Nanobody design against YggL from Butyricimonas

The target is the 50S ribosome-binding protein YggL from Butyricimonas, possibly a single domain of it. The binder is a 122-residue nanobody, and both chains are numbered sequentially. All structures and effects described here are model predictions, untested in the laboratory.

Target sequence: MRKRLRKKLHKGEFQELGFSFEAVIKENVDDNGFDAWMNELGKLLNQMGLNMIGSVYSGVCGGTITRQQGRVTLKEWELLSAWLREHAQIFDQVTVGKLEDLWRDD

Starting nanobody: QVQLQESGGGLVQAGGSLRLSCAASGRTISRYSMGWFRQAPGKEREFVAAVSGLTGSTYNADSVKGRFTISRDNAKNTVSLQMNSLKPEDTAVYYCAAAKIPFGDFGGRGYWGQGTQVTVSS

Computed backbone of the complex, before any changes:
Amino acid sequence: MRKRLRKKLHKGEFQELGFSFEAVIKENVDDNGFDAWMNELGKLLNQMGLNMIGSVYSGVCGGTITRQQGRVTLKEWELLSAWLREHAQIFDQVTVGKLEDLWRDD
Amino acid sequence: QVQLQESGGGLVQAGGSLRLSCAASGRTISRYSMGWFRQAPGKEREFVAAVSGLTGSTYNADSVKGRFTISRDNAKNTVSLQMNSLKPEDTAVYYCAAAKIPFGDFGGRGYWGQGTQVTVSS
Repeated sequence: MRKRLRKKLHKGEFQELGFSFEAVIKENVDDNGFDAWMNELGKLLNQMGLNMIGSVYSGVCGGTITRQQGRVTLKEWELLSAWLREHAQIFDQVTVGKLEDLWRDD
Repeated sequence: QVQLQESGGGLVQAGGSLRLSCAASGRTISRYSMGWFRQAPGKEREFVAAVSGLTGSTYNADSVKGRFTISRDNAKNTVSLQMNSLKPEDTAVYYCAAAKIPFGDFGGRGYWGQGTQVTVSS
């Protein structure tokens, strides 16, 4: 498969691996409490060279953690999964997804 | 890639019900968050309802809470929106959307259907 086609299809060296999480924000947590948590996650992600795409709807925070182009490693996924569970005091529930291909379903 | 096709739109009197359906093709959507958005003439597209691909939880905009119910059938590769107690204010083009990113505005990684018209007459 030619390099240009691999890049278009996000295959081989152009594969993007990442994972998602979803967390239910406790009703008594205000914007300042959530922002403080998000800032701590942001510092960790920046230190690791990772990015996040996320949003909040109806008191639920969701995020997808990526390496802008490339792969989140299994070790990075394990570290972040543990961090998310250990820093979940502002949430009623936290769900962390598996490491997966962000463009393909196989 | 995913192709989405909405159906079930039409004309209905206020207080009535409609069920919208969104069929996905091209690949299985079981890991995708799915949502419905709507756009009335001269207004911005607004969120209506979503089901998370990660948790299976459902979410509704405040304006439709208690009246609309989103559901997903992974075996049929479809998502549906049951709309009850319809009001003239619900008149809009309704769009189905899908993305692997948790719900939200679907961050540019989303797939969108072509839309289906819902008109609620007084």

The site spans target strands carrying Ser20 to Glu22, Ile53 to Tyr57, Val60 to Thr64 and Thr95, along with loops bearing Glu16 and Glu100 to Asp105. The nanobody initially meets it mainly through CDR2 and CDR3. Each candidate is made from the running best and compared with it.

The first candidate, L54Y, is expected to reduce affinity sharply. The binder's Leu54, in CDR2, rests against target Ser20, Phe21, Glu22 and Thr95. With tyrosine the model finds no reliable pose, perhaps because the ring is too bulky for this patch.

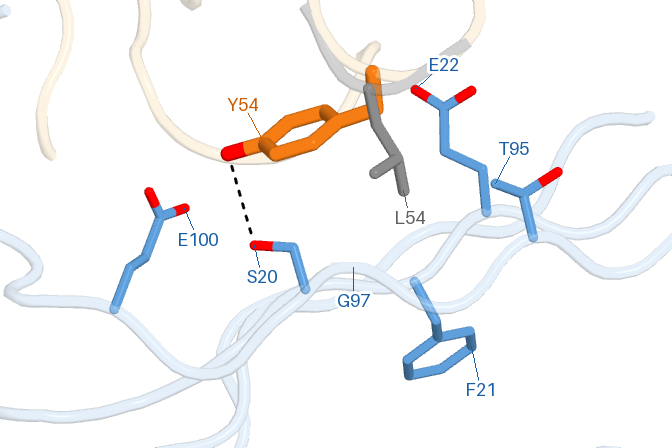
L54Y near target Ser20, Phe21, Glu22 and Thr95, with the old side chain gray, the new one orange and target residues blue. These views use one predicted model apiece and draw its polar contacts as dashes; a bond that most other predictions lack is treated as absent in the text.

L54I also brings a large expected loss of affinity, and the pose is again uncertain. Isoleucine matches leucine in size and hydrophobicity but branches closer to the backbone, so shape seems to matter here.

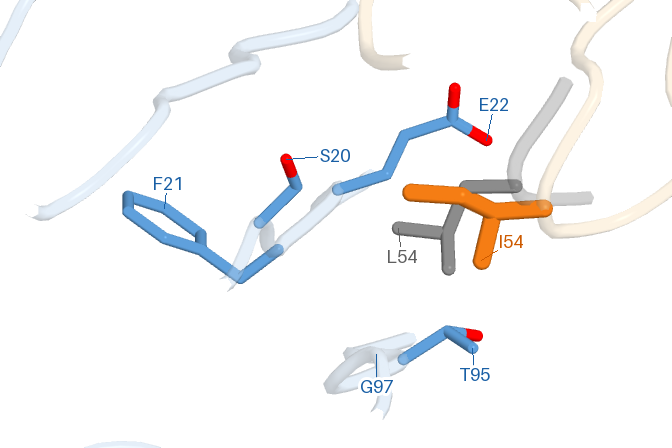
L54I beside target Ser20, Phe21, Glu22 and Thr95.

With L54H, affinity is expected to fall, though less steeply. No dependable pose emerges, and a flat, polar ring appears to be another poor substitute for leucine. The starting design remains the running best.

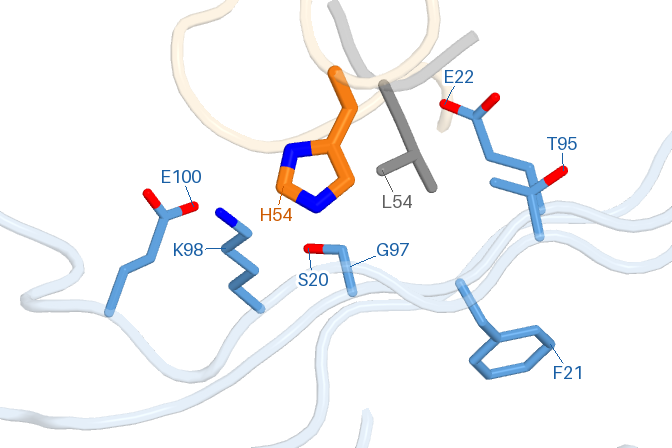
L54H with target Ser20, Glu22 and Thr95 nearby.

S52L, Y59M and D105T together are expected to enhance affinity greatly, giving a new running best. In CDR2, Ser52 and Tyr59 both give up hydrogen bonds to target Glu22. Leu52 lies against that glutamate instead, while Met59 extends the contact with target Val60 to Tyr57 and Cys61. In CDR3, Thr105 grazes target Ile53, where the aspartate had no steady partner.

The pose shifts, and the backbone of the binder's Gly53 and Leu54 now hydrogen-bonds to Glu22, although its Phe103 stops packing against target Tyr57 and Val60. Backbone bonds supported by nonpolar packing may suit this strand better, but no single mutation can be credited.

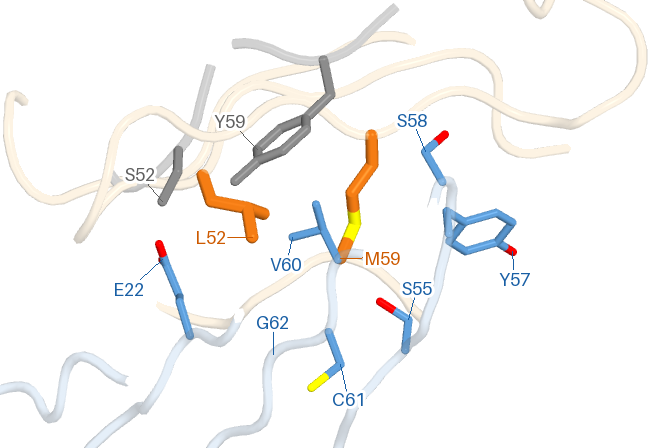
Y59M and S52L among target Glu22, Tyr57, Val60 and Cys61.

Combining I101M and R109I in CDR3 is expected to weaken binding severely, and the complex cannot be placed with confidence. Ile101 sits against target Thr64, while Arg109 forms a salt bridge with target Glu16 and leans on Trp103. Losing that charge pair is a plausible cause, though it is not isolated.

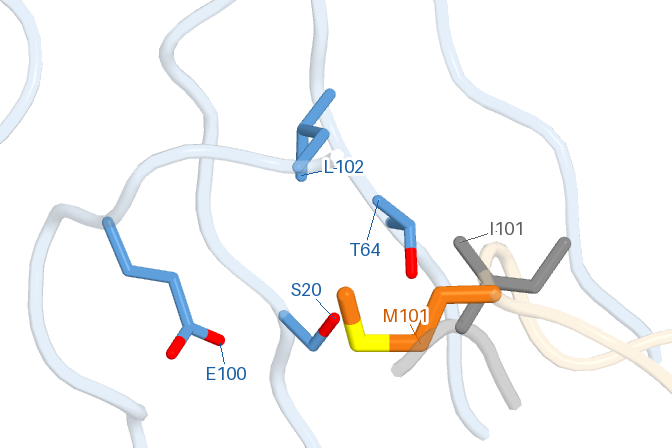
I101M near target Ser20, Thr64 and Leu102.

For R27L, S33G and G108N, the expected drop in affinity is large, with no reliable pose. Arg27 in CDR1 pairs with target Asp105 and Asp106, which leucine cannot do. Ser33 and Gly108 only brush target Glu22 and Trp103, but changing them could alter loop shape.

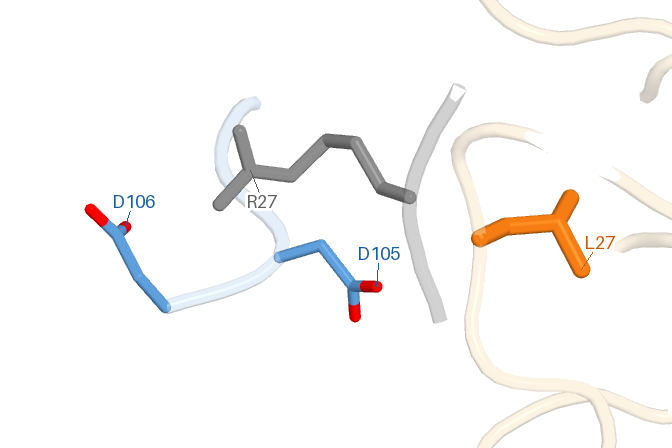
R27L beside target Asp105 and Asp106.

Y32R, T55I and S57G are expected to reduce affinity heavily. In the running best, Tyr32 hydrogen-bonds to target Asp105, Thr55 to Glu22, and Ser57 touches Val60. The candidate has no convincing pose, and the loss of the threonine hydroxyl is one of several possible reasons.

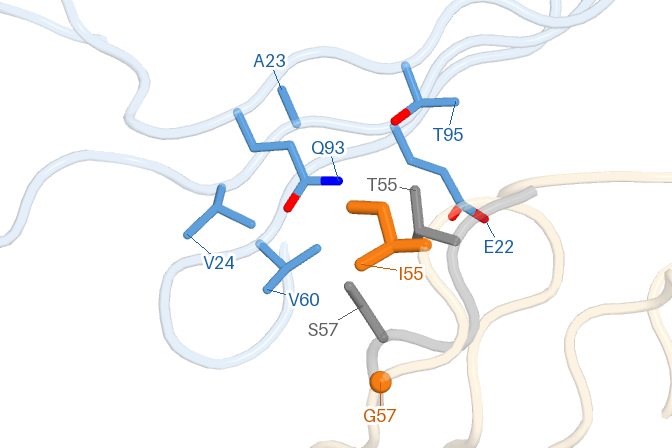
T55I and S57G near target Glu22, Val60 and Thr95.

The single mutation T55S carries a large expected loss of affinity and leaves the pose unresolved. Thr55 both hydrogen-bonds to target Glu22 and packs against it and Thr95. Serine keeps the hydroxyl, so the missing methyl probably matters, either for packing or for holding the hydroxyl in place.

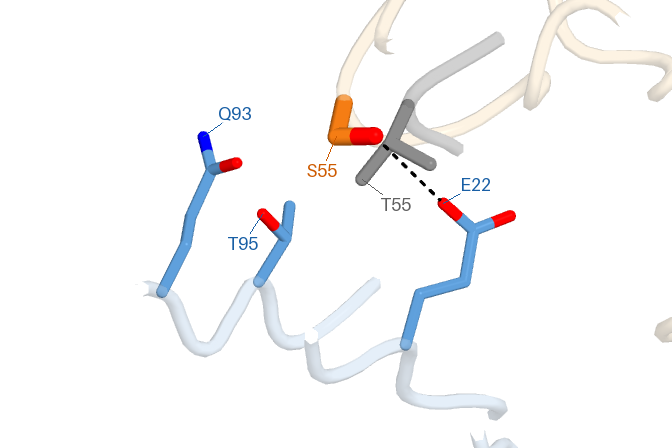
T55S with target Glu22, Gln93 and Thr95.

S57N is expected to enhance affinity and is carried forward. This CDR2 position exchanges its contact with target Val60 for a hydrogen bond to Gln93. The longer amide side chain apparently reaches a polar partner that serine cannot.

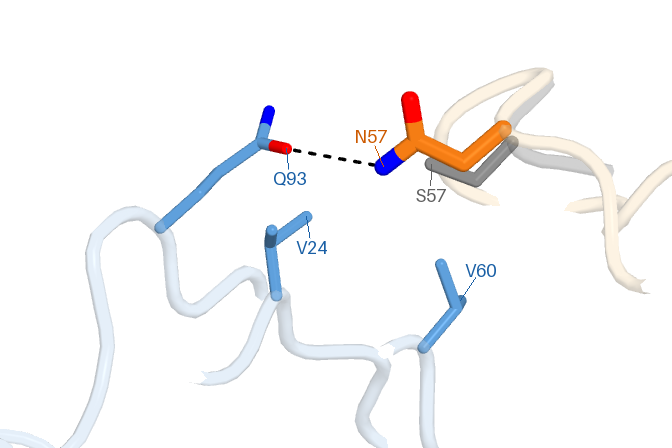
S57N near target Val24, Val60 and Gln93.

Affinity is expected to decline with I101W. Tryptophan lies against target Thr64 as isoleucine does, and the binder's Lys100 and Phe103 gain packing on target Asp105 and Ser55. However, two hydrogen bonds disappear, from binder Arg31 to target Ser20 and from the Phe103 backbone to Ser55. The large ring may unsettle its neighbours.

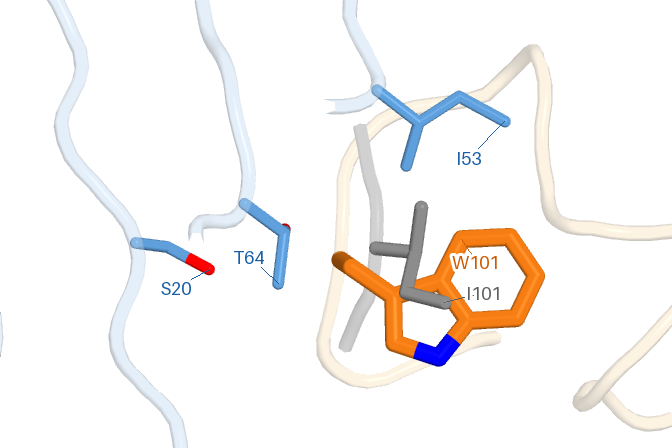
I101W beside target Ser20, Ile53 and Thr64.

L52S with T105N is expected to cut affinity substantially. Ser52 recovers its hydrogen bond to target Glu22, and Asn105 keeps the Ile53 contact while bonding to the target's Gly54 backbone. Yet the binder's Gly53 and Leu54 lose their backbone bonds to Glu22, and Arg31 loses its bond to Ser20. This suggests that Leu52 supports the CDR2 backbone arrangement, although the two mutations are not separated.

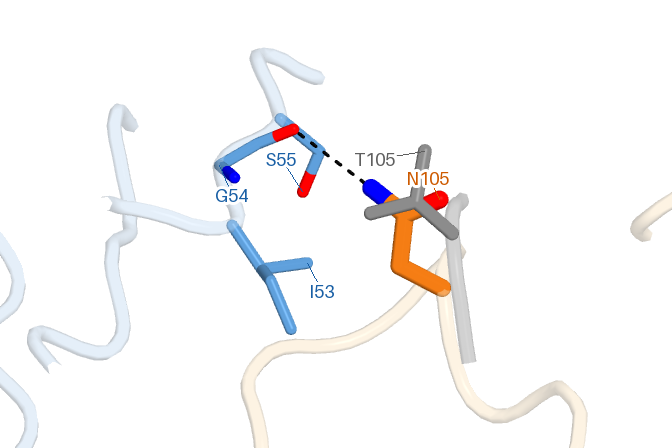
T105N with target Ile53, Gly54 and Ser55.

Together, L54S, M59P and I101N give a steep expected fall in affinity and no trustworthy pose. All three replace sizeable nonpolar side chains: Leu54 at target Ser20 to Glu22, Met59 at Tyr57, Val60 and Cys61, and Ile101 at Thr64. Proline may also distort the backbone.

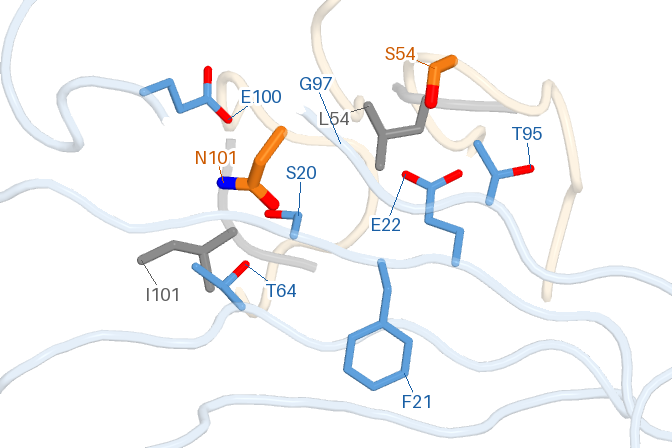
L54S and I101N, laid onto the earlier design's pose, near target Phe21, Glu22 and Thr64.

Pairing L54Y with R109L is expected to reduce affinity greatly. The model cannot settle on a pose. Tyrosine has already fared badly alone at position 54, and leucine at 109 cannot form the salt bridge to target Glu16, so either could be responsible.

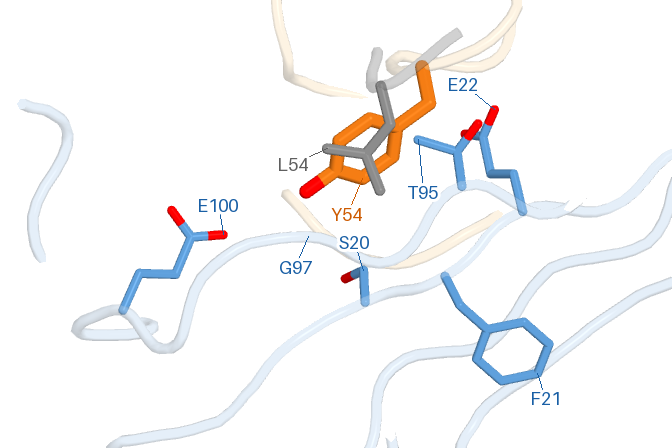
L54Y among target Ser20, Phe21, Glu22 and Gly97.

A large loss of affinity is expected from L52Y and L54I, again without a clear pose. Both leucines lie against target Glu22. Isoleucine at 54 was unfavorable on its own, so little can be concluded about tyrosine at 52.

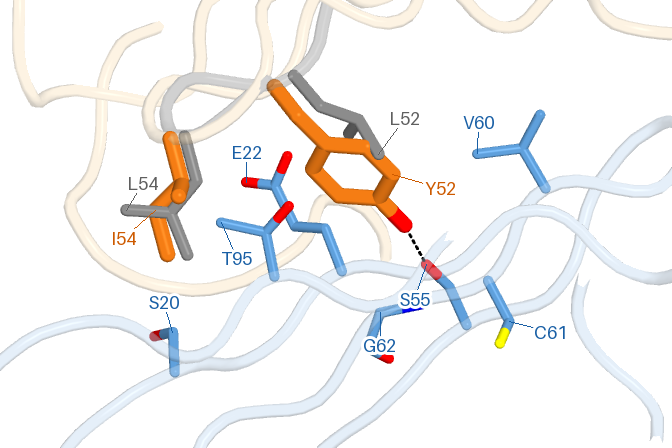
L54I and L52Y near target Ser20, Glu22 and Val60.

The candidate with R31S, L52E and T55D is expected to bind far more weakly, and its placement is uncertain. It removes the CDR1 arginine that hydrogen-bonds to target Ser20 and pairs with Glu100. It also puts two carboxylates at positions that contact target Glu22, where repulsion is likely.

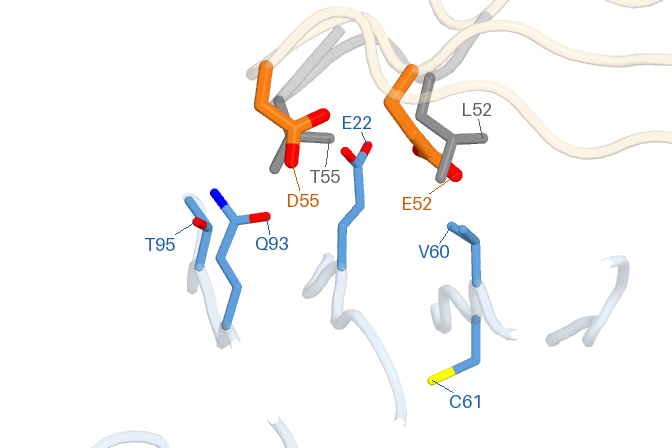
T55D and L52E, laid onto the earlier design's pose, near target Glu22, Val60 and Thr95.

Y32N and G104S are expected to lower affinity. Asn32 keeps neither the tyrosine's hydrogen bond nor its packing with target Asp105, and Ser104 loses the glycine's faint contact with target Ser55. The binder's Arg27 also lets go of Asp105, and Arg31 of Ser20, suggesting that CDR1 loosens as a whole.

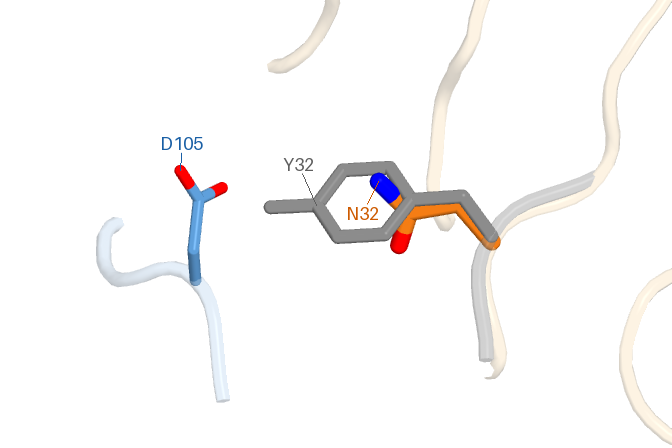
Y32N beside target Asp105.

With L54R, the expected reduction in affinity is large. Arginine makes a salt bridge to target Glu22 and a hydrogen bond to Ser20, but lacks leucine's contact with Phe21. The backbone bonds from binder positions 53 and 54 to Glu22 vanish, and the binder's Arg31 loses both Ser20 and Glu100. The new charge pair seems to cost more than it supplies.

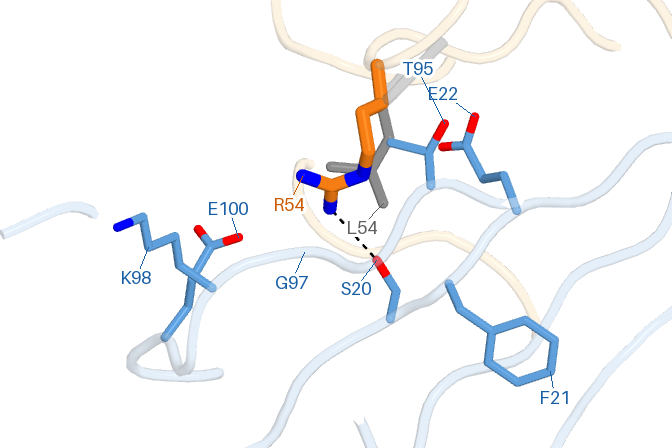
L54R with target Ser20, Phe21, Glu22 and Glu100.

R27Y, L52R and L54S are expected to reduce affinity drastically, and no credible pose is found. They remove the salt bridge to target Asp105 and both leucines that lie against Glu22. The individual effects cannot be distinguished.

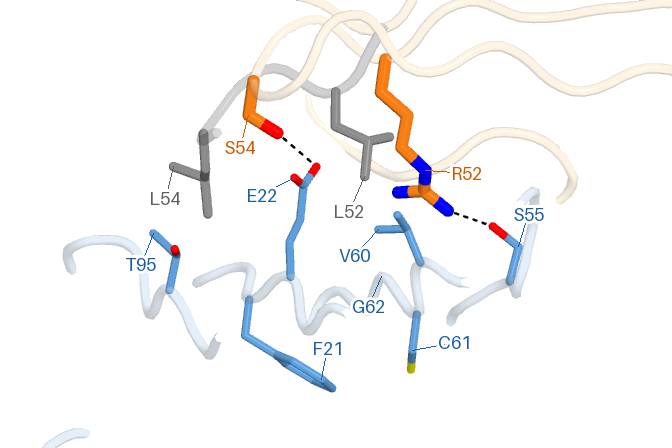
L54S and L52R near target Phe21, Glu22 and Val60.

I101G with F103P is expected to enhance affinity and becomes the running best. Gly101 only skims target Ser20 and Thr64, and Pro103 loses the phenylalanine's backbone hydrogen bond to target Ser55. The binder's Gly104 now supplies such a bond, while Met59 and Pro102 gain packing on Ser55. The pair probably reshapes CDR3 to fit the strand, though neither mutation is tried alone.

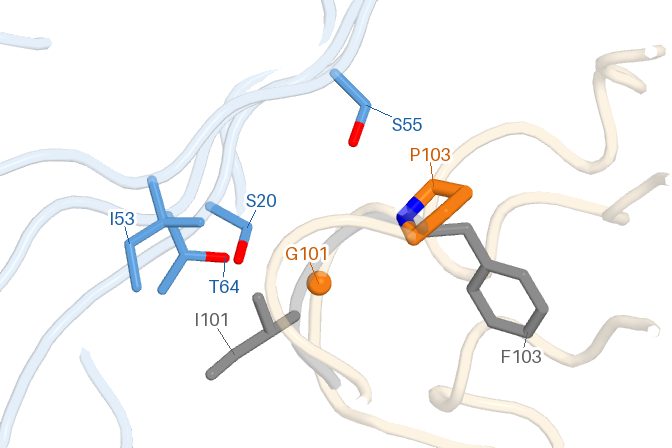
I101G and F103P near target Ser20, Ile53, Ser55 and Thr64.

This last candidate is the overall best, carrying S52L, S57N, Y59M, I101G, F103P and D105T. It has a confidently modelled interface and is expected to bind much more strongly than the starting design, although the bond from Asn57 to target Gln93 is no longer among its contacts.

Final nanobody: QVQLQESGGGLVQAGGSLRLSCAASGRTISRYSMGWFRQAPGKEREFVAAVLGLTGNTMNADSVKGRFTISRDNAKNTVSLQMNSLKPEDTAVYYCAAAKGPPGTFGGRGYWGQGTQVTVSS

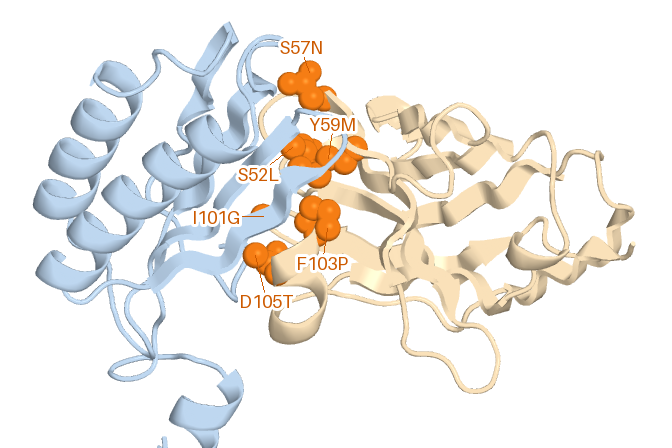
The final complex, with the target pale blue, the binder pale orange and side chains that differ from the start as orange spheres.

For this target, the predictions favor a CDR2 that holds Glu22 through backbone hydrogen bonds, with leucines at binder positions 52 and 54 and threonine at 55. Single substitutions give the clearest support for Leu54, Thr55 and Asn57. The favored design also sets Met59 against target Tyr57, Val60 and Cys61, places a compact glycine and proline stretch at binder positions 101 to 104 by target Ser55, and has Thr105 on target Ile53. Around this core, the binder's Arg27, Tyr32 and Lys100 engage target Asp105, Arg31 pairs with Glu100, and Arg109 with Glu16. The predictions argue against replacing Leu54, shortening Thr55 or putting tryptophan at 101 and, less directly, against placing acids near Glu22 or removing the arginines. An added hydrogen bond or salt bridge appears to be a poor trade when it displaces the backbone bonds to Glu22.